Engineer: The target is a WXG100 family type VII secretion target: MTNANVTAGANHLKHALRDLMEKWEATKATWNDQVRRDFEERQLVPLESAVNAALNGMQELAEVLGRVRFECSDRNDSSW

The starting nanobody, numbered sequentially along its chain, is: QVQLVESGGGLVQAGGSLRLSCAASGSLDSSYVMGWYRQAPGKQRELVAAINGDGDTLYGDFVKGRFTISRGNAKNTVYLQMNSLSVEDTAVYYCAAARGWFILDRAEYWGQGTQVTVSS

Computed backbone of the complex, before any changes:
């Protein structure tokens, strides 16, 4: 798995979260009762928190993979 | 304790433009979503635009294409560029900041609001 693949996956997840929020705003125009509020607090808010945690972990992974790739590169810098 | 201060509101002719600013008095880390809500008399408060720490943006259906939200370099200030204004955009505009998209409408921090009035 490459740094580019992790970064692409993170970007897709960011896009999905924003798209979900956009669709949720549209839904709230026609659904505005306590059940909607409970669903938001019990499902969507924890979902967003989990997605943000995953995105932070993917960023750390991409940085580690970038360092590993550079350090393990068999490039011809043999001068040193 | 963070305080949000809006500026840039005022009276403008239909078809005109305004730029709103919202400055936070303290540091907001990159986990915060900041945005703008508006409320006209007799109407519910509605999302205008929002931006997260990564620069992703979201707009209400009614303003897409006419308004642009952006964040300043220090991440303590957000701007709302409002173009092609119509009388229907007349409202008090509120800045908000929260640790997520889904809680922005009940955000931890709100400004006092700035009046935007569009004359025909």
């Amino acid at each position: 798995m490459t740094n580019a693949n992790v970064t692409a996956g993170a970007n897709h997840l960011k896009h999905a979260l924003r798209d979900l929020m956009e669709k949720w705003e549209a839904t709230k125009a026609t659904w505005n009762d306590q059940v909607r509020r409970d669903f938001e607090e019990r499902q969507l808010v924890p979902l967003e928190s989990a997605v943000n945690a995953a995105l932070n972990g993917m960023q750390e992974l991409a940085e580690v993979l970038g360092r590993v790739r550079f350090e393990c590169s068999d490039r011809n810098d043999s001068s040193w | 304790q963070v305080q949000l201060v809006e500026s840039g509101g005022g009276l403008v002719q239909a078809g005109g433009s305004l730029r709103l600013s919202c400055a936070a008095s303290g540091s907001l880390d990159s986990s915060y979503v900041m945005g703008w809500y508006r409320q006209a008399p007799g109407k519910q408060r509605e999302l205008v635009a929002a931006i997260n720490g990564d620069g992703d943006t979201l707009y209400g259906d009614f303003v897409k294409g006419r308004f642009t939200i952006s964040r300043g370099n220090a991440k303590n200030t957000v701007y709302l560029q409002m173009n092609s204004l119509s009388v229907e955009d007349t409202a008090v505009y509120y800045c908000a900041a929260a640790r997520g998209w889904f809680i922005l409408d009940r955000a931890e921090y709100w400004g006092q609001g700035t009046q935007v009035t569009v004359s025909s």

Analyst: All structures and effects on binding here are computed predictions, not laboratory measurements.

Engineer: The first trial is F102Y, in the binder's CDR3. F102 lies against the target's helical residues L20, M21, W24, L44 and E48, with a backbone hydrogen bond to E48. What does adding a hydroxyl do?

Analyst: It comes out behind in the prediction. The variant has no reliable placement, but this largely oily patch may be a poor home for a polar group.

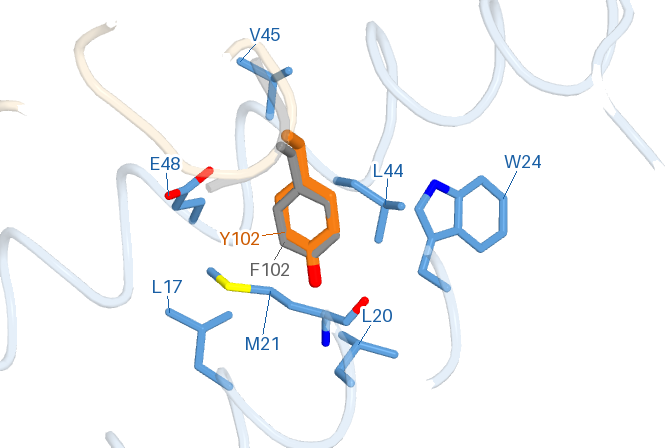
F102Y near target L20, M21, W24 and L44, with the old side chain gray, the new one orange and target residues blue. Throughout, dashed lines are the polar contacts of just the one model drawn; some don't hold up in repeat predictions, and the text doesn't count them.

Engineer: What about D105Q in CDR3? D105 forms a salt bridge with target K28 but sits near the similarly charged E40.

Analyst: The prediction puts it level with the incumbent, the best design so far, which stays. Q105 hydrogen-bonds to K28, and binder F102 gains target V45. Losing the bridge and relieving the repulsion may cancel out.

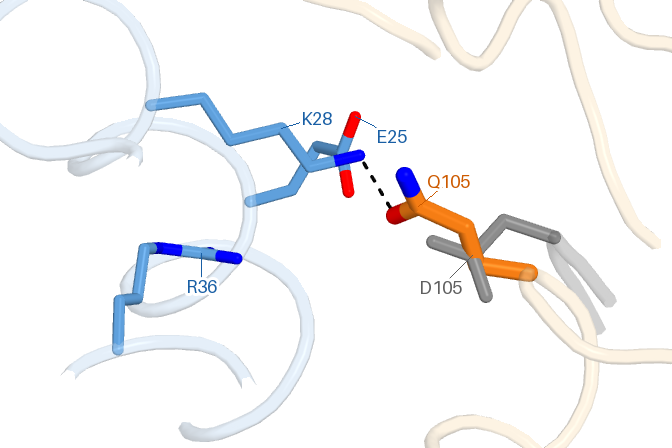
D105Q beside target E25, K28 and R36.

Engineer: Next are G100R and F102R together. In CDR3, G100 only grazes target E48, while F102 covers the oily patch.

Analyst: That pair falls far behind, with no dependable bound structure predicted. Putting a charge into the patch is a plausible cause, though the trial cannot separate the swaps.

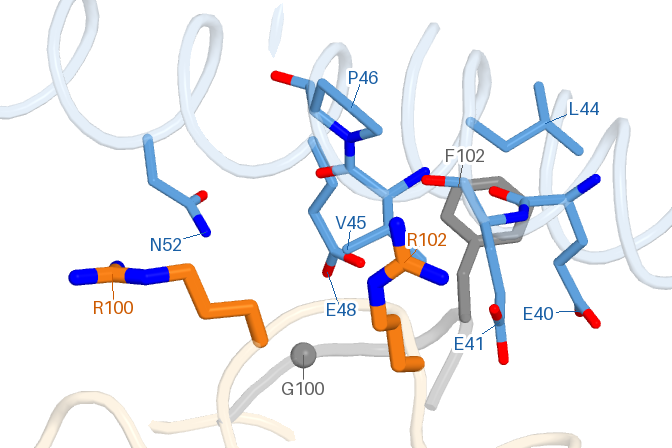
G100R and F102R laid onto the earlier design's pose, near target E40, L44, V45 and E48.

Engineer: And T57N with W101R? T57, in CDR2, has a backbone hydrogen bond to target R18. W101, in CDR3, rests on target L17, M21 and E48, with a backbone hydrogen bond to E48.

Analyst: The design comes out far behind in the prediction. Its placement is uncertain. Arginine probably replaces tryptophan's broad ring poorly over leucine and methionine, but T57N could contribute.

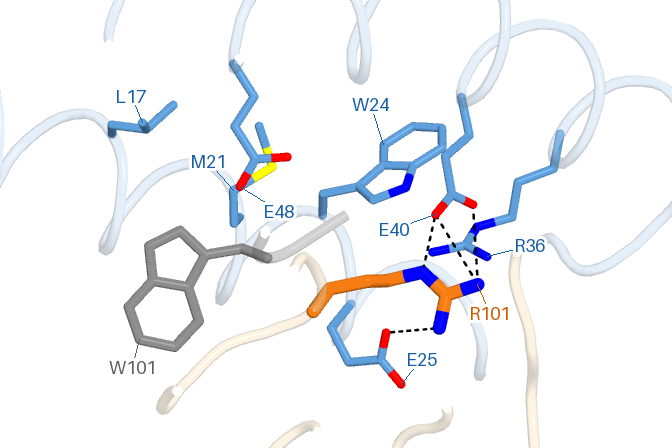
W101R with target L17, M21, W24 and E48.

Engineer: How does F102W fare, putting a larger ring where the binder meets target M21, W24 and L44?

Analyst: It ends up behind in the prediction. There is no trustworthy geometry to inspect, but the indole may be too bulky there.

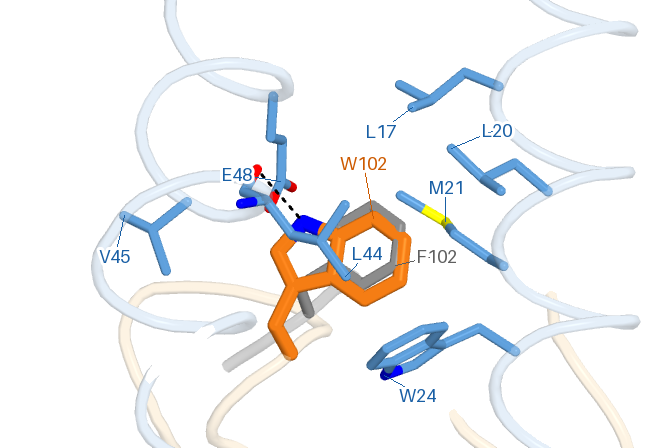
F102W among target L20, M21, W24 and L44.

Engineer: Then F102N with D105G, changing the binder's ring on the oily patch and its partner for target K28?

Analyst: The prediction leaves it far behind, without a convincing bound arrangement. A small polar amide would likely cover the patch badly, although neither swap is isolated here.

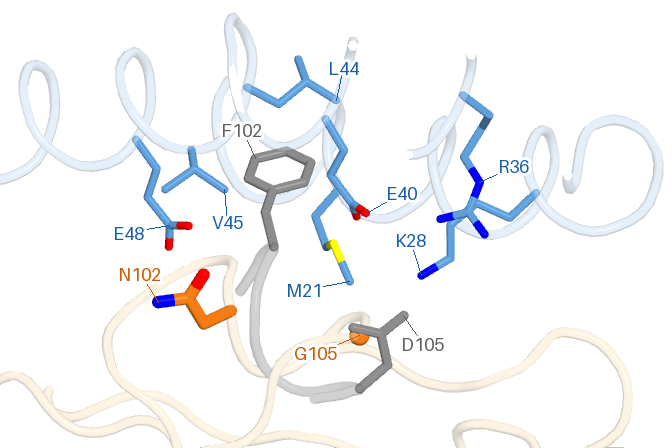
F102N and D105G laid onto the earlier design's pose, near target M21, K28, E40 and L44.

Engineer: Suppose the swap is F102M, replacing the ring that touches target L20, M21, W24, L44 and E48.

Analyst: It draws level in the prediction, so the starting design remains the incumbent. M102 loses L20, adds target E40 and V45, and keeps the rest, including the backbone bond. Binder Q44 also hydrogen-bonds to target N32, and binder D61 no longer sits near target E22's like charge. A flexible hydrophobic chain can apparently stand in for the ring.

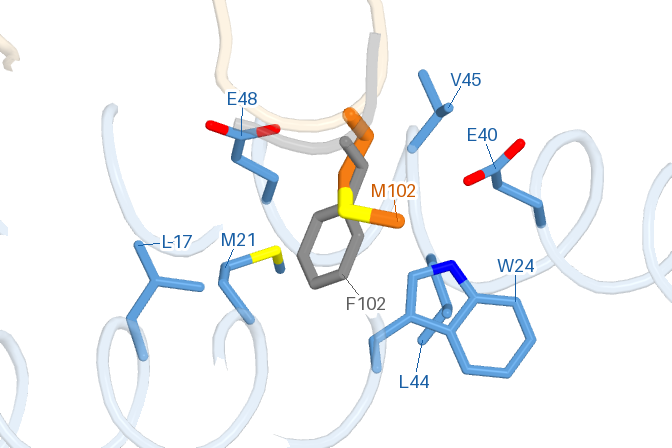
F102M with target M21, W24, E40, L44 and V45.

Engineer: What happens with T57A, at the CDR2 position whose backbone bonds to target R18?

Analyst: It comes out ahead in the prediction and becomes the incumbent. A57 keeps that bond, which needs no threonine side chain. Binder L58 and W101 now touch R18, and binder D61 is no longer close to target E22. The smaller residue may let the loop settle more favorably.

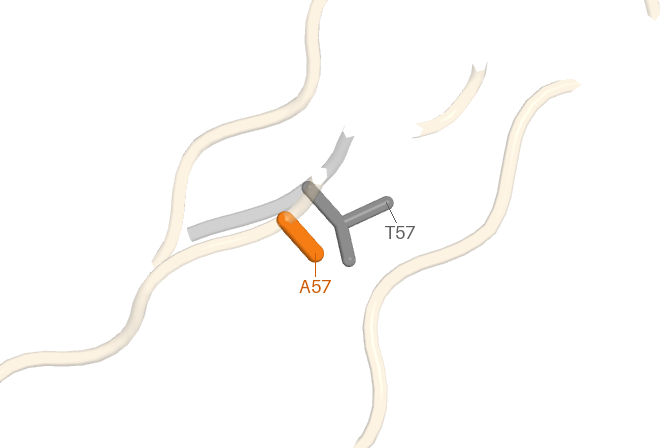
T57A, with no target residue close enough to be drawn.

Engineer: Now L58I with D105G. In CDR2, L58 contacts target R18 and M21, while D105 still bridges to target K28 near E40.

Analyst: Together they move ahead in the prediction, and both are carried forward. I58 holds R18 and M21 and adds target E22, G105 has no lasting contact, and binder F102 gains target V45. Better packing or relief of the repulsion from E40 could be responsible, so neither swap gets sole credit.

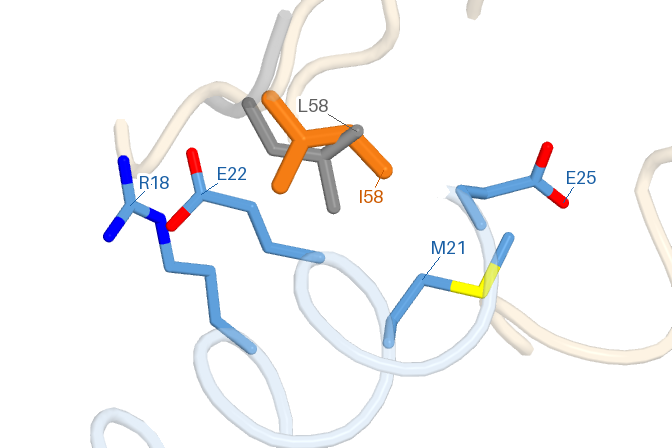
L58I against target R18, M21, E22 and E25.

Engineer: What of R99Y in CDR3, where the arginine just brushes target N52?

Analyst: The predicted result is about even, and R99 stays. Y99 lies against N52 and hydrogen-bonds to target N56, while binder R106 bonds to the backbone of target R37. These added contacts bring no clear benefit.

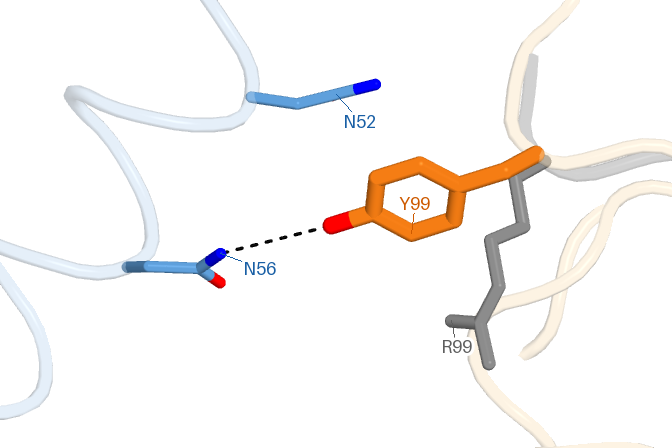
R99Y beside target N52 and N56.

Engineer: Take W101L with I103G. Binder W101 now covers target L17, R18, M21 and E48, and I103, also in CDR3, touches target V45.

Analyst: This trial lands behind in the prediction. L101 retains only M21 and the backbone bond to E48, and G103 loses V45. Target R18 trades its bond with binder A57 for a salt bridge with binder D56. Reduced hydrophobic coverage is the likely cost, from either swap or both.

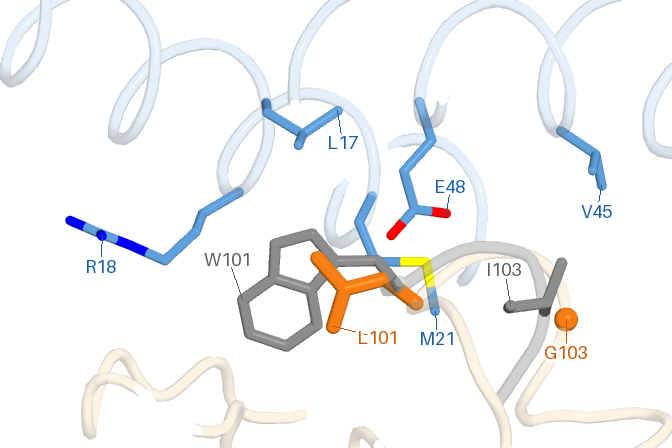
W101L and I103G with target L17, R18, M21, V45 and E48.

Engineer: And I103R alone, putting a charge where the binder touches target V45?

Analyst: The prediction places it ahead, making it the incumbent. R103 still rests on V45, presumably through its hydrocarbon stem. Binder L47 and Y59 gain backbone hydrogen bonds with target E25 and E22 respectively, and target R18 bridges to binder D56 while losing its bond to A57. A positive charge may suit this acidic neighborhood, though R103 itself shows no salt bridge.

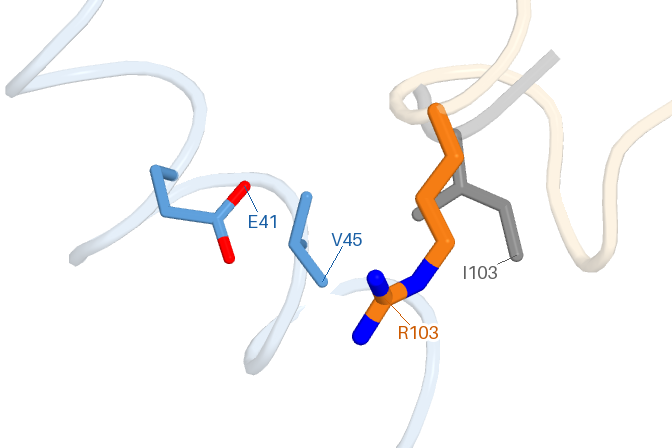
I103R near target E41 and V45.

Engineer: How about W101D, replacing the binder ring that spans target L17, R18, M21 and E48?

Analyst: It drops far behind in the prediction, with no settled placement. Aspartate likely leaves the nonpolar surface uncovered and may repel E48.

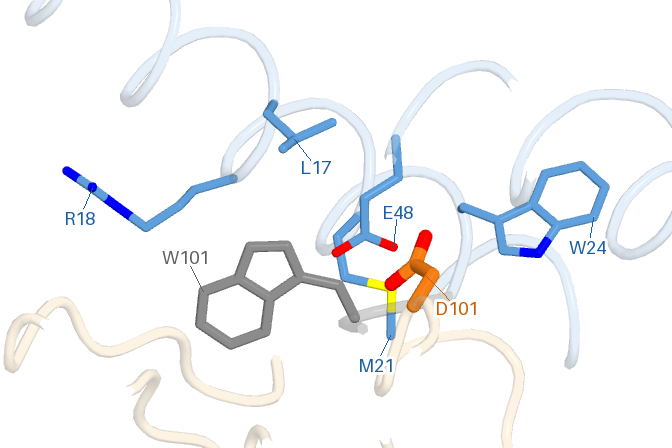
W101D laid onto the earlier design's pose, near target L17, R18, M21 and E48.

Engineer: What does W101L do by itself, against those same target residues?

Analyst: Leucine comes out behind in the prediction. It keeps L17, M21 and E48, including the backbone bond, but loses R18, which binder D56 also stops packing against. Binder F102 gains target E40 and binder R103 bridges to target E41, without making up the difference. Tryptophan's breadth seems to matter as well as its oiliness.

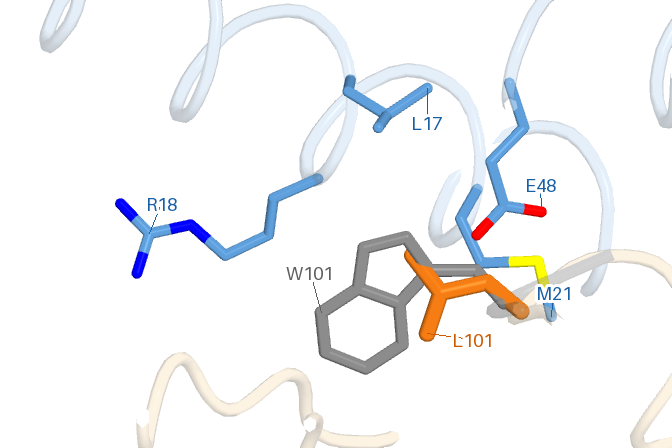
W101L against target L17, R18, M21 and E48.

Engineer: And F102W on this incumbent, where binder F102 touches target L20, M21, W24, L44, V45 and E48?

Analyst: Here the prediction has it far behind. W102 reaches target L17 but loses V45 and the backbone bond to E48, and binder L47 loses its bond to target E25. The larger ring may push the binder out of register.

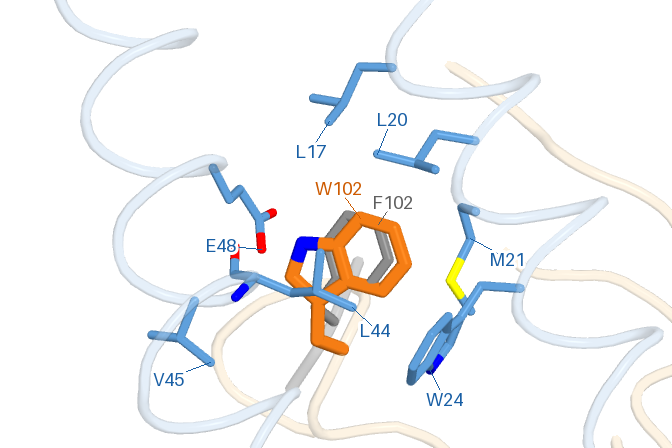
F102W with target L17, W24, L44, V45 and E48.

Engineer: Consider W101H with F102V, changing both binder rings that contact target M21 and E48.

Analyst: The pair trails far behind in the prediction, and its contacts cannot be read reliably. Both residues shrink and histidine is more polar, so lost hydrophobic packing is plausible, with each swap's share unknown.

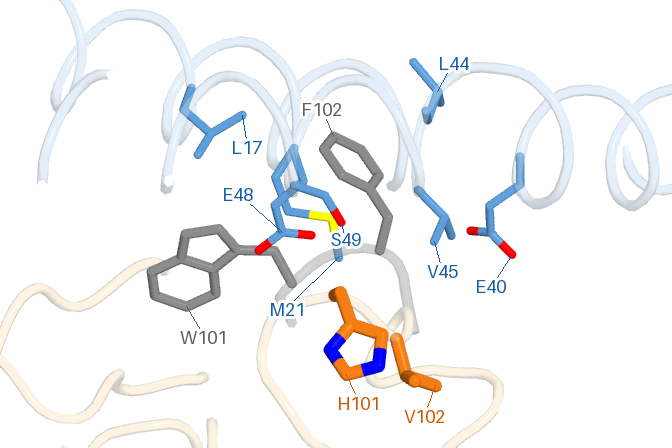
W101H and F102V laid onto the earlier design's pose, near target L17, M21, L44 and E48.

Engineer: What about F102R alone, where the binder meets the patch around target W24 and L44?

Analyst: It comes out far behind, and the prediction finds no credible placement. This swap is damaging even without G100R, probably because burying a charge among nonpolar residues is costly.

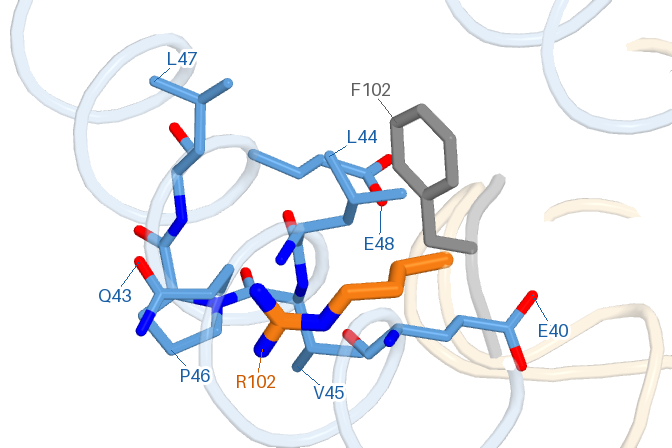
F102R laid onto the earlier design's pose, near target E40, L44, V45 and E48.

Engineer: Which design is best overall?

Analyst: The one carrying T57A, L58I, I103R and D105G. It is far ahead of the start in the prediction, with a moderately confident interface: QVQLVESGGGLVQAGGSLRLSCAASGSLDSSYVMGWYRQAPGKQRELVAAINGDGDAIYGDFVKGRFTISRGNAKNTVYLQMNSLSVEDTAVYYCAAARGWFRLGRAEYWGQGTQVTVSS

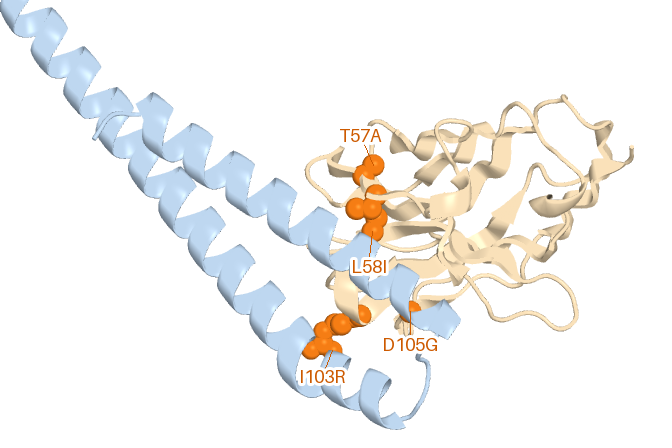
The whole final complex, target pale blue and binder pale orange, with side chains that differ from the start as orange spheres.

Engineer: So what does this target want from a binder?

Analyst: The predictions favor a hydrophobic CDR3 pair on the helical surface around target M21, both with backbone bonds to target E48. Binder position 101 does best with broad tryptophan, and 102 with phenylalanine, which methionine matched in the starting design.

Around that core, they favor arginine at binder 103 beside target V45, small alanine at 57, and isoleucine at 58 together with glycine at 105. In the modelled complex, binder D56 forms a salt bridge with target R18, and binder R106 with target E40 and E41, while the bridge to target K28 appears dispensable. The predictions argue against smaller or charged residues at 101, and against polar, charged or bulkier ones at 102.